Nanobody mutations at a helical surface of an Hpt domain protein

The nanobody covered a helical surface of an Hpt domain-containing protein from Arthrobacter agilis, where nonpolar side chains lay among acidic and basic ones. All structures and effects on binding were computed, and none was measured.

Target sequence: MTRPEHGTRQPTLVDLGVLETLESHLDDARAAHAFVLDYIEGFAERFLRLNVALGDRDLPAAHDAALSLRSSSSMAGAPRLAAHAARLEDAITHGDLQASRQALALIGPCGLETVSELRSLYLNRVLQGSV

Starting nanobody sequence: EVQLVESGGGLVQPGGSLRLSCAASGVILLIYILGWFRQAPGKGREFVATHGESVIGDRTNYADSVKGRFTISRDNAGNSVYLQMNSLRAEDTAVYYCLFQEWHQGPKGYFWIYWGQGTQVTVSS

A model of the two together, with the target as the first chain:
Amino acid sequence: MTRPEHGTRQPTLVDLGVLETLESHLDDARAAHAFVLDYIEGFAERFLRLNVALGDRDLPAAHDAALSLRSSSSMAGAPRLAAHAARLEDAITHGDLQASRQALALIGPCGLETVSELRSLYLNRVLQGSV
Amino acid sequence: EVQLVESGGGLVQPGGSLRLSCAASGVILLIYILGWFRQAPGKGREFVATHGESVIGDRTNYADSVKGRFTISRDNAGNSVYLQMNSLRAEDTAVYYCLFQEWHQGPKGYFWIYWGQGTQVTVSS
């Protein structure tokens, strides 16, 4: 028993290391900052469209929205939200509406927490460089 | 209780214009997103446009089918949203619903989504 017995460990909410890597790859920290700001301010609209598409049983639209959420969350350093979006994406692909609604119910609260944490940790860090 | 009232729908010829209005009333804690969806007969609700405030100004999104023809805007003084629809086509015929999404951040954060009753837009030659 030399390793933790939680092989199904929940991903971290925010991974700032991902954002440091993004800044390095873009060779422009302002581009990474703009991406994260757009992600934070765009989450509510993404959630709205996902919620409506699933409620209307528009599975192609719901799948596209879940895929977009997963991809953008991974790039923004939000692995927990990305994992929930991946679970939703899988449930939609299998036509499992109950599993889809269960995953959606986790995405809303997790997304709000993620946005708040990114704003506090990432945007606050940038602003505090001038205080 | 938030109540949404749409107006401005009607009958118009192809190529014409309409301006939809939506007034929100009630207790509004934080307005985040106002928007429009539409529903044609026998179809599900289709996204049209959203408007939200952002740090660098307005944040707007449009369905590809309406980009360049429709413009969403918001009343600076109140809780009203507008949809200016130009170059209307037969495929724009639908009931248009305004919506309002509000949420509360924090450990027990949640979303509220409110819908209007709808206003009919008919584009017919």

Numbering was sequential along each chain, without an antibody scheme. Target Ala44, Phe47, Leu48, Val52 and Leu112 met the binder's CDR3 and nearby residues, while acidic Asp38, Glu41 and Glu45 faced CDR2. Every mutation was in the binder and was made on the working design, the best so far.

Design 1, Arg59Phe/Leu99Ile, was predicted to be highly damaging. Arg59 in CDR2 had formed a salt bridge with target Asp38, which phenylalanine cannot do, and Leu99 in CDR3 had rested against target Leu48. The variant could not be placed reliably, so its contacts were unknown.

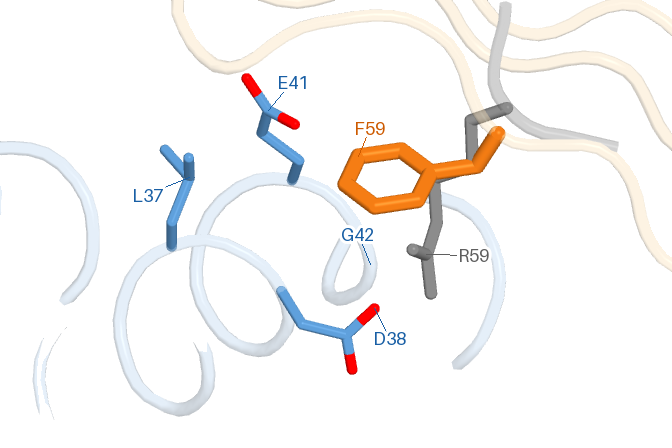
Arg59Phe, laid onto the earlier pose, near target Asp38 and Glu41, with the old side chain gray, the new one orange and the target blue. Each close-up shows one of several predicted models, with close polar atoms joined by dashes; the discussion ignores those that don't recur across predictions.

Design 2, Asp58Ser/Gln101Leu/Trp103Phe, underperformed severely in silico. In CDR3, Gln101 had hydrogen bonded to the backbone of target Ala44, a bond unavailable to leucine's side chain, and Trp103 had covered target Ala44 and Leu112. Asp58 in CDR2 had made no lasting contact. No dependable binding mode emerged to separate these effects.

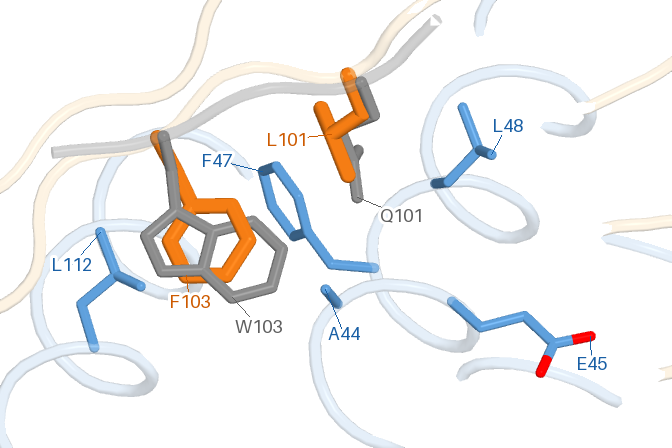
Trp103Phe and Gln101Leu near target Ala44, Leu48 and Leu112.

Design 3, Val55Leu/Leu99Met/Gln105Tyr, was predicted to bind more weakly. Val55 in CDR2 had lain against target Leu37 and Glu41, and Gln105 in CDR3 had grazed target Ser116 and Arg119. Methionine might have fitted target Leu48 less well than Leu99 did, but the pose was too uncertain to tell.

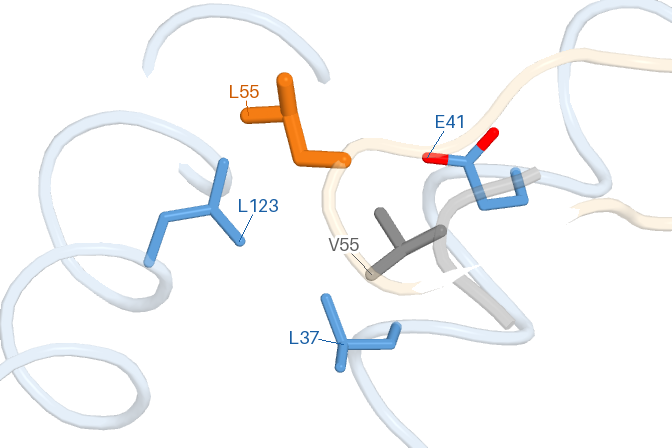
Val55Leu near target Leu37, Glu41 and Leu123.

Design 4, Tyr32Ile/Arg59Tyr/His104Phe, was predicted to impair binding sharply. Tyr32 in CDR1 had contacted target Ala44, and His104 in CDR3 had only brushed target Leu112. No reliable pose was found, and losing the positive charge opposite target Asp38 was again a plausible cause.

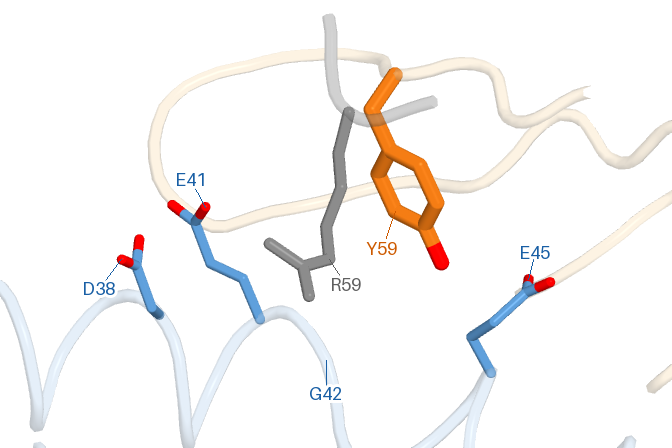
Arg59Tyr near target Asp38, Glu41 and Glu45.

Design 5, Tyr32Met/Arg59Asn/Ile113Thr, was predicted to bind far more weakly. Besides removing the Arg59 salt bridge and the Tyr32 ring, it put a smaller, polar residue where Ile113 of CDR3 had met target Leu48 and Asn51. Its position on the target remained unresolved.

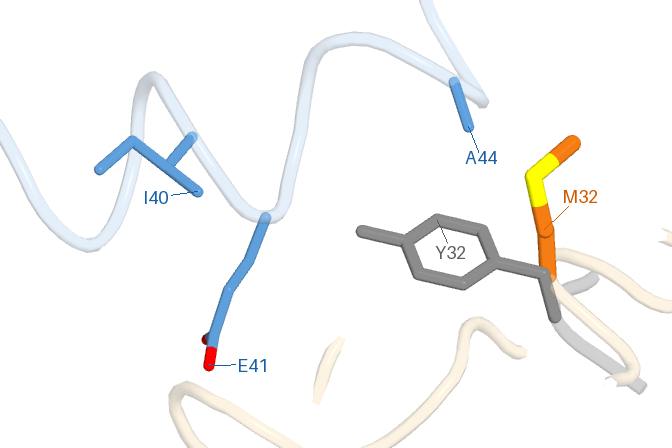
Tyr32Met, laid onto the earlier pose, near target Ile40, Glu41 and Ala44.

Design 6, Ser54Gly/Arg59Gln/Gly109Asn, underperformed in silico and lacked a trustworthy pose. Glycine removed the CDR2 hydroxyl at a position that had hydrogen bonded to target Glu41, and glutamine offered polarity without arginine's charge. Gly109 in CDR3 had only skimmed target Pro109 and Leu112.

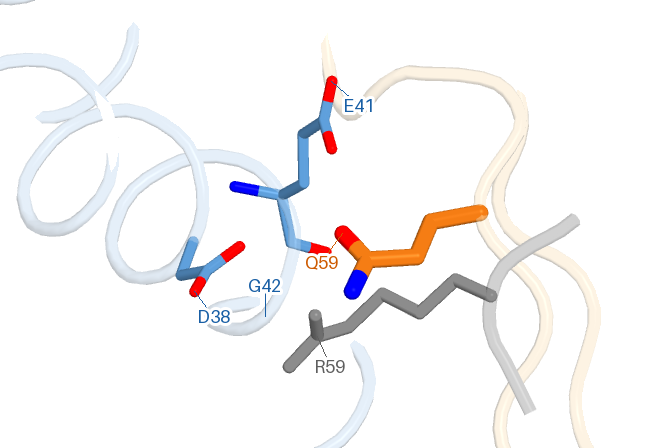
Arg59Gln near target Asp38, Glu41 and Gly42.

Design 7, Ser54Leu/Val55Phe/Trp103Phe, was predicted to improve binding and became the working design. Positions 54 and 55 gave up their hydrogen bonds to target Glu41: Leu54 had no stable partner, and Phe55 lightly touched target Leu112 and Arg119. Phe103 kept target Leu112 but lost Ala44. Elsewhere, binder Tyr32 reached target Leu112, and binder Ile33 and Phe37 reached target Leu48. The benefit may thus have come from better nonpolar packing beyond the mutated sites.

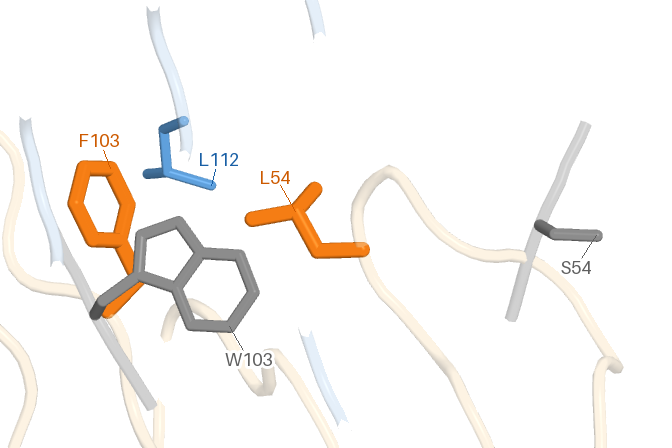
Trp103Phe and Ser54Leu with target Leu112, the old binder laid onto the new pose.

Design 8, Ile56Gly/Gln105Val, was predicted to be advantageous and was carried forward. Ile56 in CDR2 had leaned on target Ala44, and neither new residue made a persistent contact. The pose shifted, bringing binder Leu54 onto Ala44 and taking binder Tyr32 off Ala44 and Leu112. Glycine may have given the loop room to settle, although the shift also left binder Glu53 near the like-charged target Glu41.

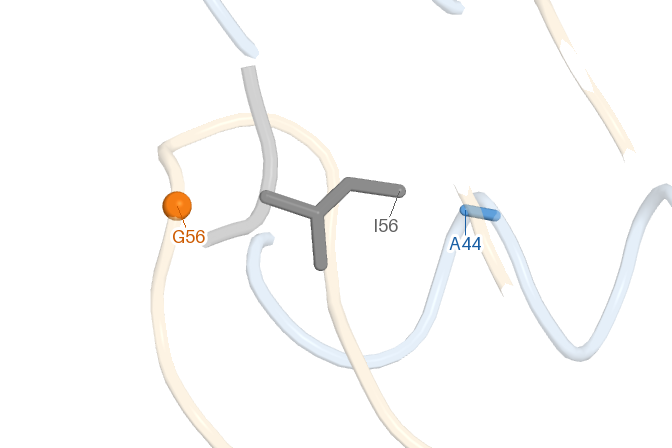
Ile56Gly near target Ala44.

Design 9, Gly57Ser/Gln101Leu/Gly109Ile, was predicted to impair binding. Ser57 in CDR2 gained hydrogen bonds to target Glu41 and Arg119, Leu101 met target Phe47 and Leu48, and Ile109 lay against target Pro109, Leu112 and Glu113. However, the bond from Gln101 to the Ala44 backbone disappeared and binder Leu54 left Ala44. The added contacts may have come at the expense of the existing fit.

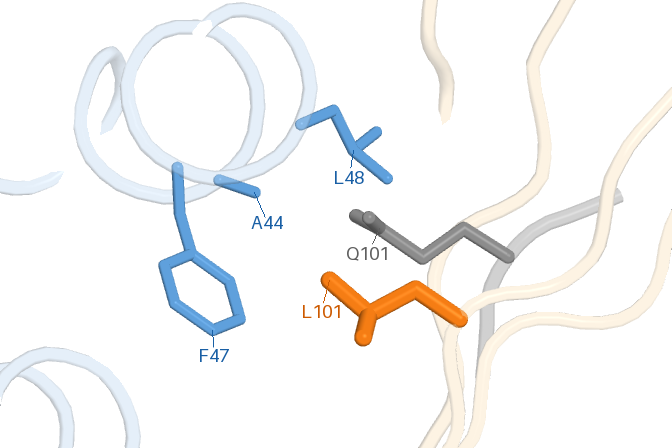
Gln101Leu near target Ala44, Phe47 and Leu48.

Design 10, Gly52Glu/Gly109Ile/Phe111Trp, was predicted to be severely damaging. Gly52 had made no regular contact, but glutamate added negative charge to a loop facing acidic target residues. Tryptophan may also have been too bulky where Phe111 of CDR3 had met target Phe47. Without a credible pose, neither explanation could be checked.

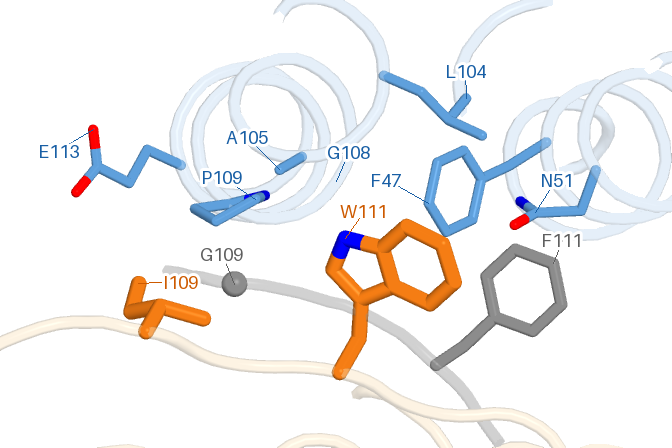
Phe111Trp and Gly109Ile near target Phe47, Asn51, Pro109 and Glu113.

Design 11, Asp58Ser/Gln101Leu, underperformed by a wide margin in silico and could not be positioned with confidence. Leucine again removed the hydrogen bond to target Ala44. Yet design 9 had kept a defined pose with Leu101, whereas neither design with Ser58 did, suggesting that Asp58 might support CDR2 without itself holding the target.

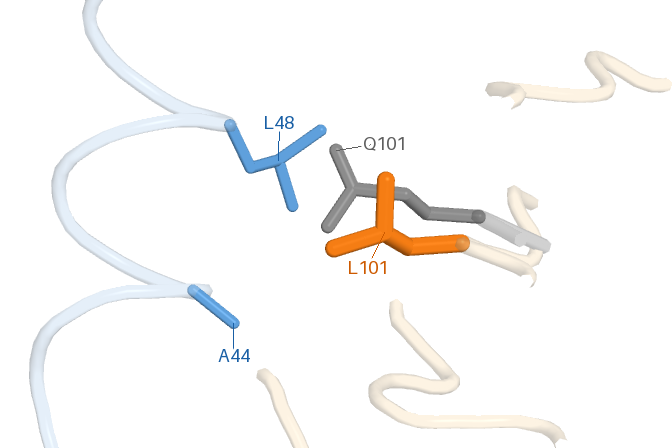
Gln101Leu near target Ala44 and Leu48.

Design 12, Phe103Tyr/Gly109His/Phe111Tyr, was predicted to bind more weakly. Tyr111 kept target Phe47 and added a hydrogen bond to target Asn51, while His109, like glycine, hardly reached target Pro109. Position 103 moved from target Ala44 to Phe47 and Leu112, and binder Gln101 lost its bond to Ala44. The new hydroxyls may have suited this largely nonpolar patch poorly.

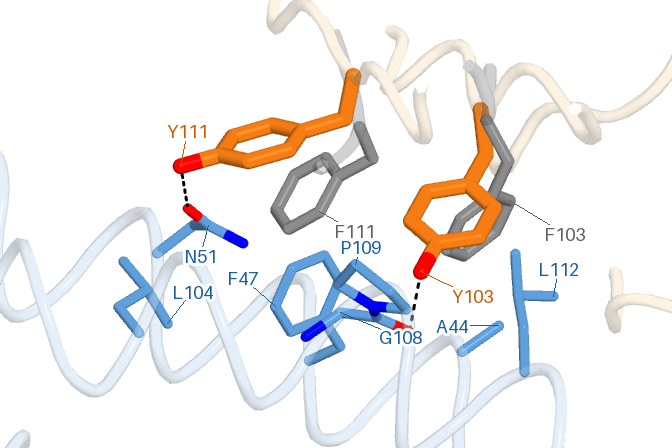
Phe111Tyr and Phe103Tyr near target Ala44, Phe47, Asn51 and Leu112.

Design 13, Leu54Trp/Arg59Asn/Lys108Phe, was predicted to impair binding greatly, and its pose was indeterminate. Tryptophan might have crowded the site where Leu54 touched target Ala44 and Leu112, and asparagine could not replace the salt bridge to target Asp38. Lys108 in CDR3 had had no consistent partner.

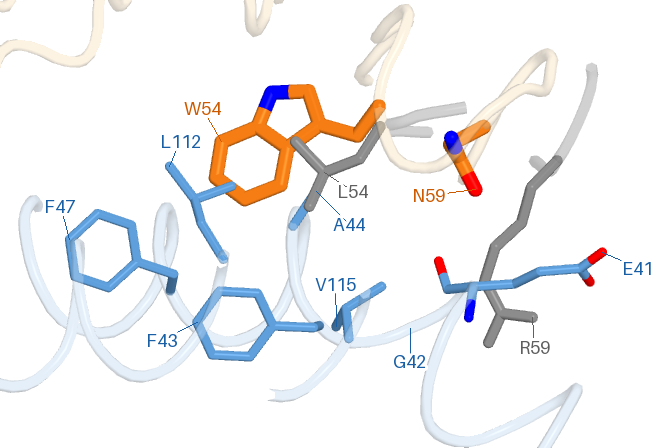
Leu54Trp and Arg59Asn near target Glu41, Phe43, Ala44 and Leu112.

Design 14, Ile28Thr/Leu30Ser/Gln101Leu, outperformed the working design in silico and replaced it. CDR1 positions 28 and 30 stayed clear of the target before and after, so polar residues may simply have suited them better. Leu101 only grazed target Ala44, giving up glutamine's hydrogen bond and its contact with target Leu48, while binder Arg59 gained a salt bridge to target Glu41. The Gln101 bond was therefore dispensable here, although no single mutation could be credited.

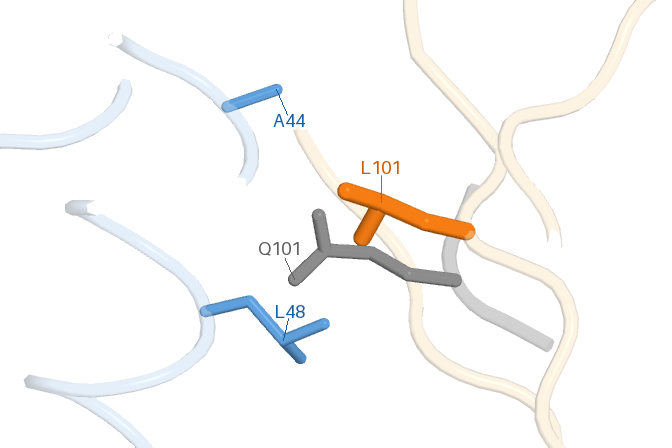
Gln101Leu beside target Ala44 and Leu48.

Design 15, Leu34Met/Glu53Ser/Gly109Ile, was predicted to be damaging. Ser53 turned a like-charge encounter with target Glu41 into a hydrogen bond, Ile109 reached target Pro109, Leu112 and Glu113, and position 34 in CDR1 remained out of contact. However, binder Arg59 lost its bridge to Glu41, and binder Phe111 withdrew from target Phe43 and Ala44. These losses probably outweighed the gains.

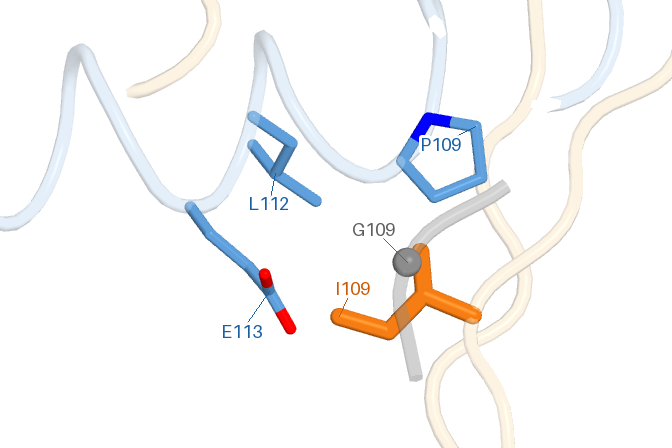
Gly109Ile with target Pro109, Leu112 and Glu113, the old binder laid onto the new pose.

Design 16, Ile33Val/Leu54Ile/Gly109Ile, underperformed in silico. Val33 in CDR1 sat closer to target Ala44, but Ile54 retained only target Leu112, whereas leucine had also touched Phe43 and Ala44. Ile109 again met target Pro109, Leu112 and Glu113, and binder Phe111 again lost Phe43, suggesting that bulk at 109 displaced the ring. Binder Phe55 also left target Ile40 and Arg119.

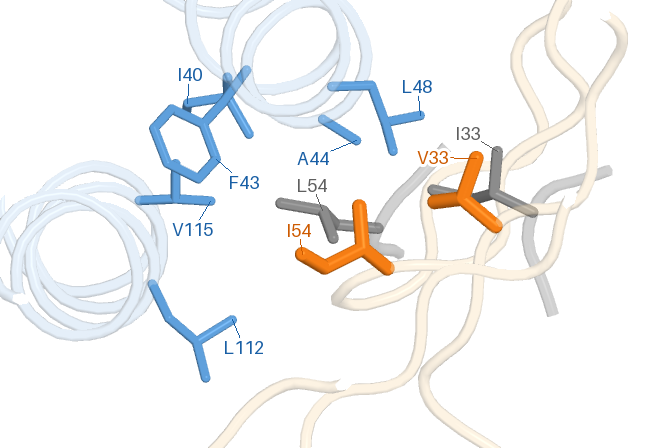
Leu54Ile and Ile33Val near target Phe43, Ala44, Leu48 and Leu112.

Design 14 was the best overall, combining Ile28Thr/Leu30Ser/Ser54Leu/Val55Phe/Ile56Gly/Gln101Leu/Trp103Phe/Gln105Val. It had a confidently modelled interface and was predicted to bind far more tightly than the starting nanobody.

Its sequence: EVQLVESGGGLVQPGGSLRLSCAASGVTLSIYILGWFRQAPGKGREFVATHGELFGGDRTNYADSVKGRFTISRDNAGNSVYLQMNSLRAEDTAVYYCLFLEFHVGPKGYFWIYWGQGTQVTVSS

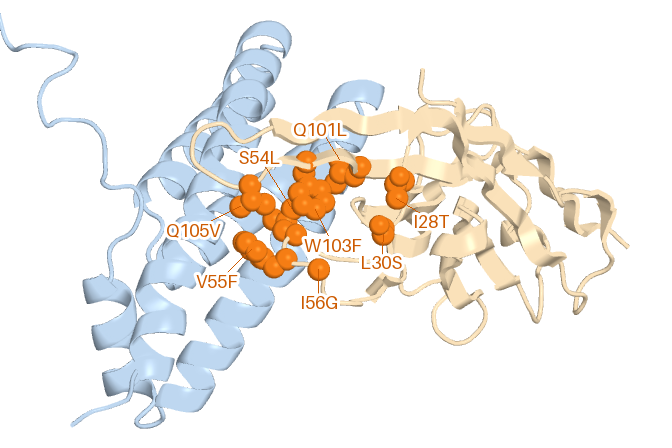
The whole final complex, with the target pale blue, the binder pale orange and side chains that differ from the start as orange spheres.

The predictions favored nonpolar coverage of the target's central patch. Binder Leu54 and Phe111 shared target Phe43, Ala44 and Leu112, with Phe111 also reaching Phe47, and binder Phe55 covered target Ile40, Val115, Ser116 and Arg119. Binder Leu99, Ile113 and framework Phe37 met target Leu48, while Phe37 and framework Trp115 met target Val52. At the acidic edges, the favored design held arginines: Arg59 opposite target Asp38 and Glu41, and framework Arg45, never varied, opposite target Asp56. It also had a small Gly56 and polar residues at 28 and 30.

The predictions disfavored every design that replaced binder Arg59, Asp58, Leu99 or Phe111, enlarged Gly109, or exchanged Leu54 for isoleucine or tryptophan, although each such mutation came with others. Extra hydrogen bonds or peripheral contacts were not favored when the central packing loosened alongside them.